# Sequence changes at the interface of a nanobody and a DUF3718 protein

The starting design is a nanobody that lays its CDR3 loop along a strand and against a helix of its target, a DUF3718 domain-containing protein from Pseudidiomarina. All structures, and all gains, losses and neutral effects, are computed rather than measured.

Target sequence: MIGLGTAKKSLLTVMSTALLLTSGAVGAQPALATFGDDVALLFCSQVRHNNSQDFRNKLREYRLRIRDIYPRIRCNGESMIQFAHHSGSAEIGRFIANSVLIRDLYDVGDVSWARQLPQQNSIRQVIEERLQQVSQ

Starting nanobody: DVQLVESGGGLVQAGGSLGLSCAASGTLSSFGRMGWYRQAPGKQREMVATSKYDGSTKYADSAKGRFTISRDNAKNTVYLQMNSLKPEDTAVYYCNYNKEIISDVSIDYWGQGTQVTVSS

Predicted complex (target, then binder):
């Protein structure tokens, strides 16, 4: 029942989310998607494939965005970006680096890791370009 | 899936003590690692202490000698006893569970965090 009550023609429930006021929820971050072990195994395997179109198609099949799963999955003990680099999967590494939240790049240690790569490394360049855009 | 709920945070004077606890629920592996991380405003999240299923522990240098991690596997609960607290310990403290799968693939689970504030 969309827009019920006070805000009927609403952009939805913005109005009926008065429930949020009663719960006192603060620091609202979007909940990360739930996923099973099979998703983690699949996408770590897909990273080695170095085909960003196949990777994106698989995400779509599962109705996931890479940002939904990225901060939680570790491949060979590394983030998916780091694992892509070490697997020679530069195309996937660049795709992921362009697609995830900048906060997550910091939280999983990708920023400090990338700064240790050669300056001409394409994954490093993507990460640094994204960080420069935030400072502007 | 795994859910983590931290408790025990609060305001404490410098030199004081505080105990944190984290209860995990859901499908847990006996091979999982649990631990505590913290994040101060404007800083990256950092490890404070971890405990593996075999009882081995690891501490950040800033925590050694003041903080103790312990674990009750029967209750799927991990604890952090923090003594001799300093204002620089002020942060949101996050519980972590790292679920190991096969072939060095793992999934990190995080709690919502509990605020610890150490006043001077």

Numbering is sequential along each chain and follows no antibody scheme. Binder residues D104, S106 and D108 pair their backbones with target N76, R74 and R72, respectively. Between them, V105 packs against target A40, L41 and C44, and I107 against target F35 and A40. Binder I101 rests on target D37 and L41, while binder K99 forms a salt bridge with that aspartate. Framework R45 lies near the similarly charged target R103.

## 1. Candidate I107F

This mutation puts an aromatic ring where isoleucine meets target F35 and A40. It is predicted to destabilize the complex severely, and the starting design remains the parent sequence. No reliable pose emerges, possibly because the rigid ring fits this surface less readily than an aliphatic side chain.

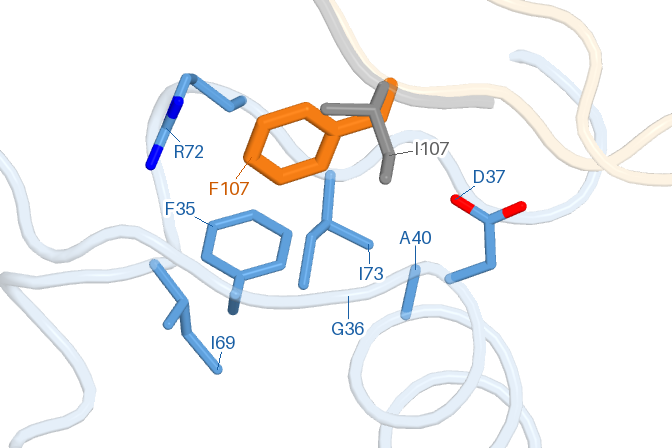
I107F on the parent's pose near target F35 and A40, with the old side chain gray, the new one orange and target residues blue. The close-ups each come from a single predicted structure, whose polar contacts are dashed; the discussion ignores those that don't recur across predictions.

## 2. Candidate I102S

Binder I102, in CDR3, only grazes target L41. With serine, predicted binding is improved, and this candidate becomes the parent sequence. The contact stays marginal, but salt bridges appear from binder D1 to target R72 and from binder D104 to target R48, and I107 reaches target R72. A small polar residue may let the loop settle while sacrificing little packing.

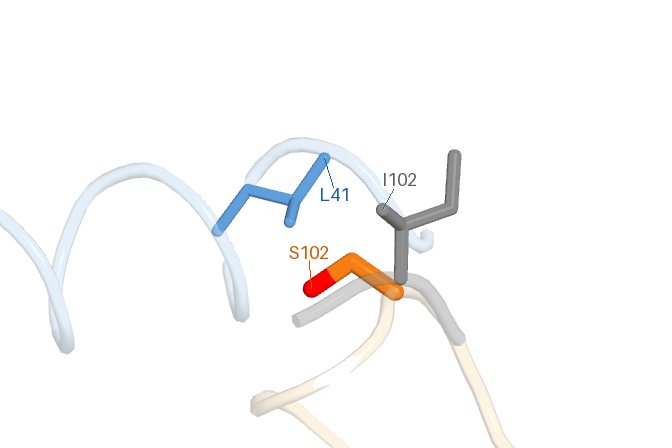
I102S beside target L41.

## 3. Candidate N98D/S103P/I107L

Within CDR3, N98 brushes target R74, S103 makes no lasting contact, and I107 lies against target F35, A40 and R72. The candidate comes out ahead in the prediction, and all three mutations are carried forward.

L107 keeps those partners and adds target I73. Neither D98 nor P103 steadily touches the target, and the bridge to target R48 disappears. Leucine may fit more closely and proline may stiffen the loop, but their contributions cannot be separated from that of N98D.

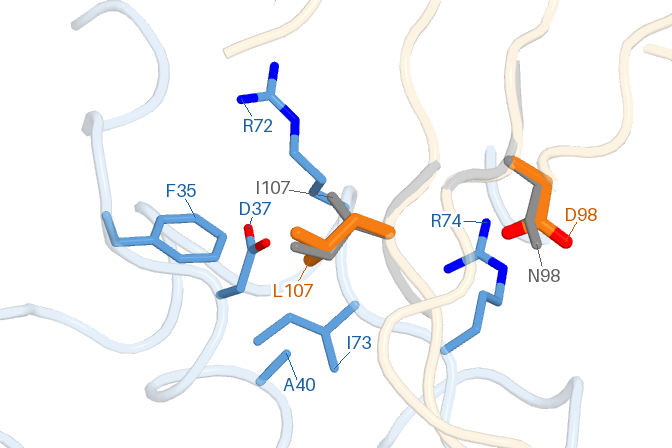
I107L and N98D with target F35, A40, R72, I73 and R74.

## 4. Candidate S106Y/L107D/D108E

Binder S106 pairs with the backbone of target R74, and L107 covers the patch around target F35. Binder D108 hydrogen-bonds to target R72 and forms a salt bridge with target R74. Predicted binding is sharply reduced, so the parent sequence stands. The variant has no dependable pose. Placing a charge on the hydrophobic patch is a plausible cause, although both neighboring mutations may contribute.

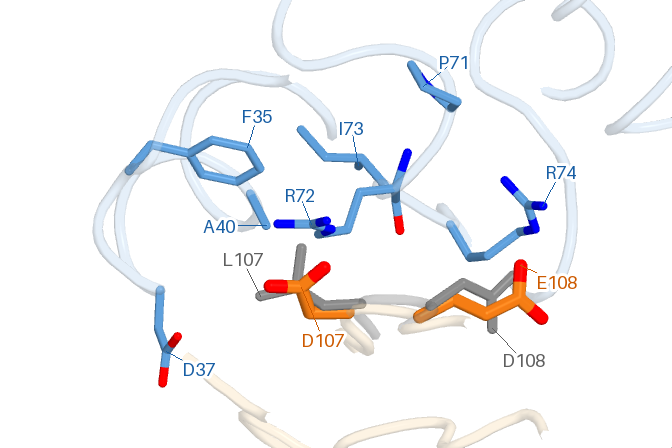
D108E and L107D on the parent's pose, near target F35, A40, R72 and R74.

## 5. Candidate I101A/S106Y/D108W

These mutations shorten I101, which touches target D37 and L41, and put aromatic residues at two positions paired with target R74 and R72. The combination is expected to hurt and is set aside. In a shifted pose, A101 retains its partners and both rings lie against target R74. The salt bridge from position 108 is gone and L107 leaves target I73, losses that the aromatic packing may fail to repay.

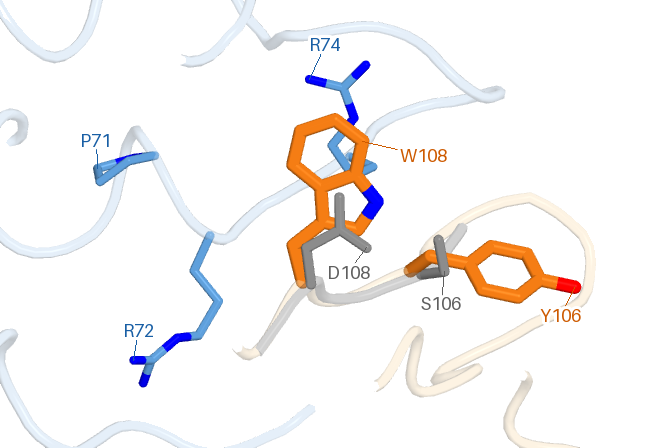
D108W and S106Y near target R72 and R74, with the parent overlaid on the new pose.

## 6. Candidate I101W/D104L/D108W

In the parent sequence, I101 sits on target D37 and L41, D104 pairs with target N76, and D108 engages target R72 and R74. The candidate falls far behind in the prediction and is dropped. It cannot be placed with confidence, so contacts offer no explanation. Added bulk and the removal of two negative charges near an arginine-bearing strand are both possible causes.

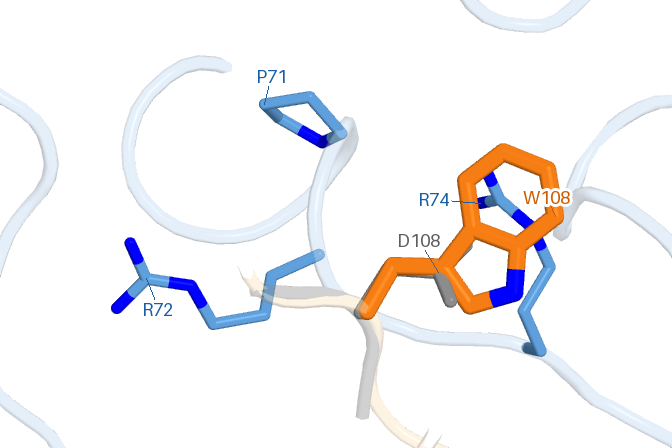
D108W on the parent's pose, beside target P71, R72 and R74.

## 7. Candidate S102I/S106E/D108S

Isoleucine returns at position 102, on the edge of target L41, while the residues paired with target R74 and R72 also change. A large predicted destabilization follows, and the parent sequence is retained. The nanobody adopts a different pose, with I102 against target L41 and backbone pairing preserved at 106 and 108. E106 forms no salt bridge, suggesting that a nearby acid cannot simply replace D108.

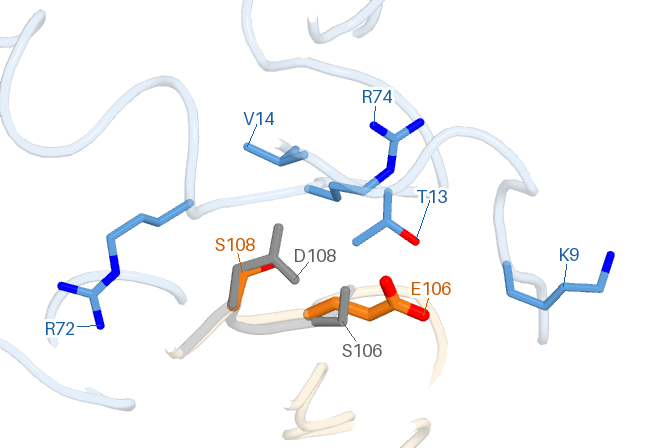
D108S and S106E near target K9, R72 and R74, with the parent overlaid on the new pose.

## 8. Candidate D54S

Binder D54 lies in CDR2 and has no persistent target contact. Predicted binding is essentially unchanged, and the mutation is not adopted. Serine also finds no partner, as expected for a position outside the interface.

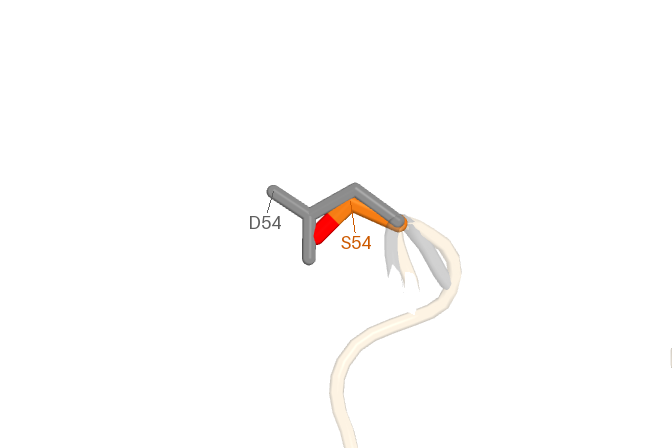
D54S, with the parent overlaid on the new pose and no target residue close enough to draw.

## 9. Candidate S102T/L107F/D108E

Three binder side chains grow: S102 beside target L41, L107 on the patch around target F35, and D108 at target R72 and R74. Together they are predicted to destabilize the complex, and none is kept.

The pose shifts, and F107 exchanges target F35 for G36 and V39, so a ring can be accommodated in this background. E108 lacks the bridge to target R74, perhaps because its longer chain misplaces the charge. Binder K99 gains packing against target D37, while binder Y109 loses it against target R72.

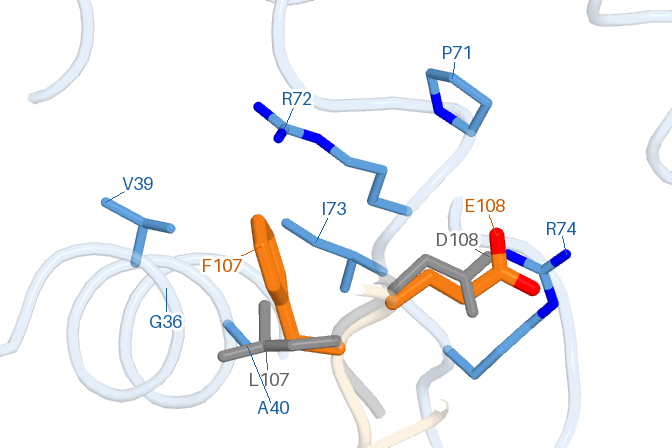
L107F and D108E near target G36, V39, R72 and R74, with the parent overlaid on the new pose.

## 10. Candidate V105M/S106I/Y109F

Binder V105 nestles among target A40, L41 and C44, S106 pairs with target R74, and Y109 leans on target R72. Changing all three is expected to hurt badly, leaving the parent sequence in place. No trustworthy pose results. Methionine may be too long for the valine site, though its effect is not isolated.

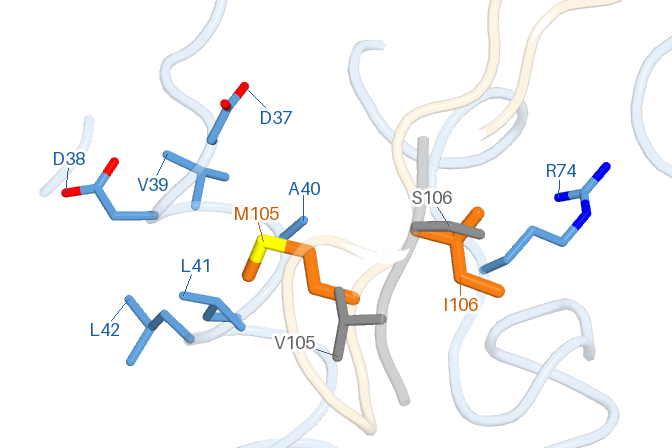
V105M and S106I on the parent's pose, near target A40, L41 and R74.

## 11. Candidate R33A/K58Y/I101V

Neither R33 in CDR1 nor K58 in CDR2 steadily contacts the target, whereas I101 packs against target D37 and L41. The mutations are predicted to stabilize the complex, and the candidate becomes the parent sequence.

V101 keeps both partners in a shifted pose. Binder D98 gains a salt bridge to target R74, binder Q44 meets target R103, and binder D1 hydrogen-bonds to the backbone of target D37. Meanwhile L107 loses target I73 and Y109 loses target R72. Reduced positive charge or the smaller valine could favor this arrangement, but no single mutation can be credited.

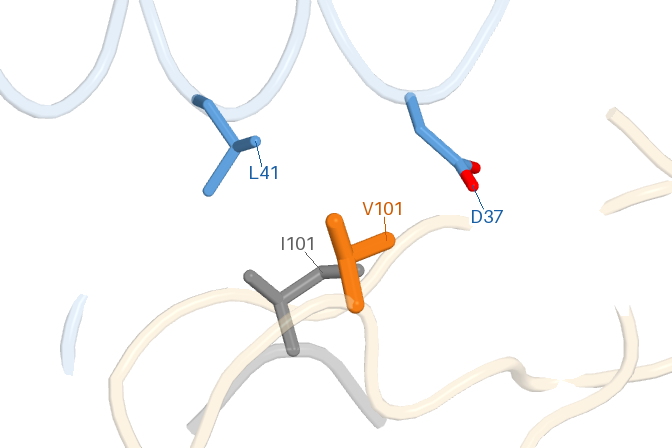
I101V beside target D37 and L41, with the earlier binder overlaid on the new pose.

## 12. Candidate S102I/S106G/D108T

Binder S102 skims target L41, S106 now makes an additional hydrogen bond to target R74, and D108 bridges to the same arginine. Predicted binding drops steeply, and the mutations are discarded. I102 packs against target L41 and backbone pairing survives, but the extra hydrogen bond and the salt bridge vanish. The shifted pose also costs binder D1, Q44 and K99 contacts. Backbone pairing alone appears insufficient to hold the parent's arrangement.

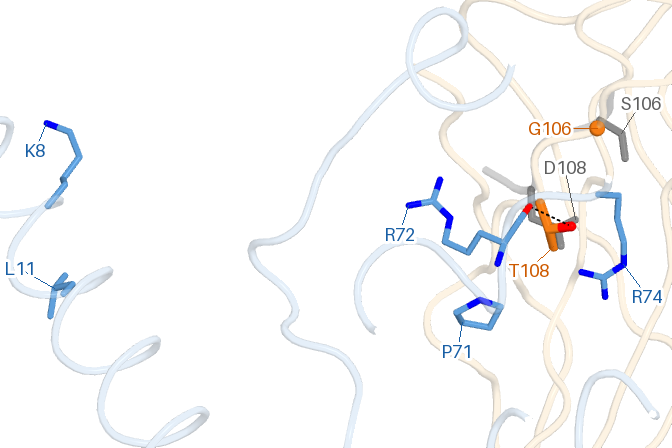
D108T and S106G with target K8, L11, R72 and R74.

## 13. Candidate T27D/V101P/Y109F

All three positions border target D37: T27 in CDR1 touches it lightly, V101 packs against it, and Y109 now hydrogen-bonds to its backbone and side chain. The candidate comes out far behind in the prediction and is not retained. Without a credible pose, the cause is uncertain. D27 could repel the target aspartate, proline could distort the loop, and phenylalanine lacks the hydrogen-bonding hydroxyl.

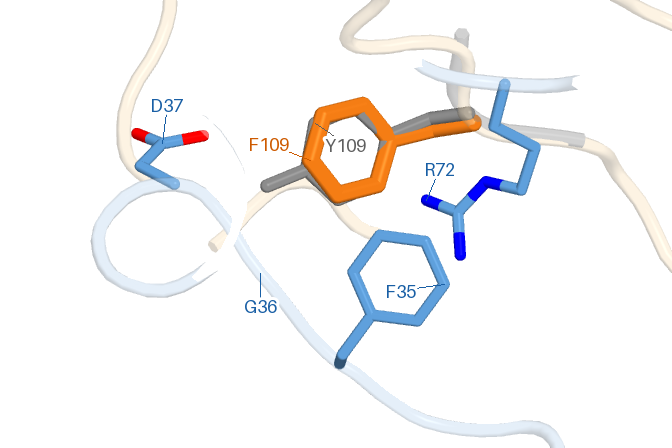
Y109F on the parent's pose, near target F35, G36, D37 and R72.

## 14. Candidate D108S

This mutation removes only the binder carboxylate that bridges to target R74. Predicted binding is greatly reduced, and aspartate stays. S108 still pairs with the backbone of target R72 and packs against target R74, but the nanobody sits in a different pose. The single change isolates position 108 and suggests that its salt bridge helps orient the loop.

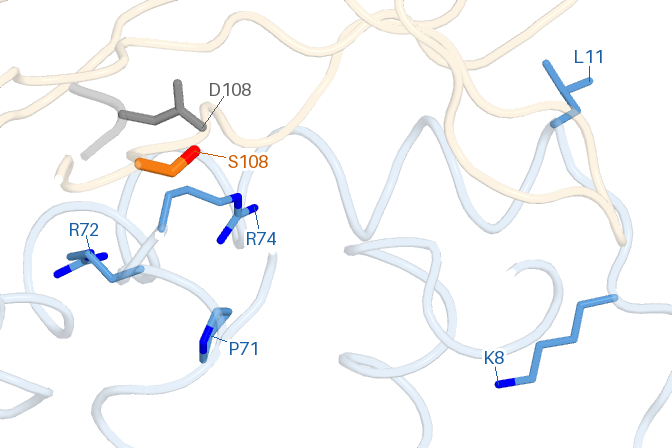
D108S with target K8, L11, R72 and R74.

## 15. Candidate T27H/K52V/V101L

Binder T27 grazes target D37, K52 in CDR2 has no stable contact, and V101 rests on target D37 and L41. The set is expected to hurt greatly, so the parent sequence is unchanged. No reliable pose is available to explain why. Leucine may fit poorly, but the equally large isoleucine is accommodated earlier, and the other mutations could be responsible.

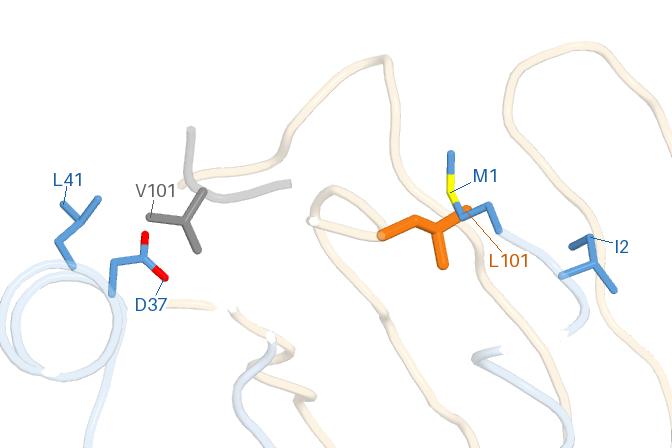
V101L on the parent's pose, near target D37 and L41.

## The resulting design and its interface

Candidate 11 is the best overall, with a confidently modelled interface and predicted binding far better than the start. It carries R33A/K58Y/N98D/I101V/I102S/S103P/I107L.

Final nanobody: DVQLVESGGGLVQAGGSLGLSCAASGTLSSFGAMGWYRQAPGKQREMVATSKYDGSTYYADSAKGRFTISRDNAKNTVYLQMNSLKPEDTAVYYCNYDKEVSPDVSLDYWGQGTQVTVSS

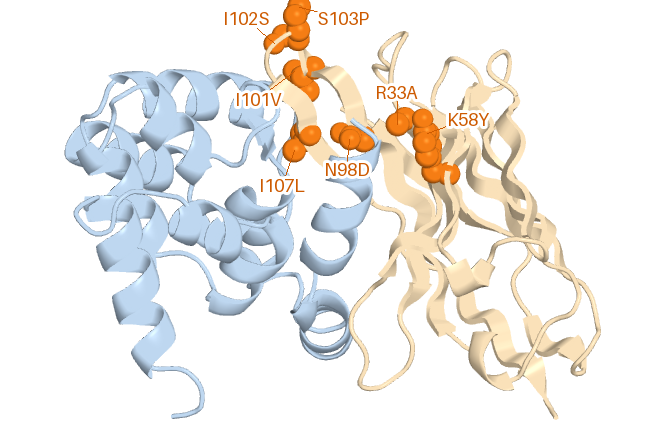
The final complex, with the target pale blue, the binder pale orange and side chains that differ from the start as orange spheres.

The predictions favor a CDR3 whose positions 104, 106 and 108 pair with the backbone of target N76, R74 and R72. Modest aliphatic side chains, binder V101, V105 and L107, cover the surface around target F35, A40 and L41. Polar contacts complete the site: binder D98, S106 and especially D108 engage target R74, while binder K99 and Y109 engage target D37. At the peripheral position 102, serine is preferred to isoleucine.

The clearest changes to avoid are serine at 108 and phenylalanine at 107, each unfavorable when introduced alone. Combined mutations argue more tentatively against charge at 107, larger residues at 105 and 106, other replacements for D108, and loss of the Y109 hydroxyl.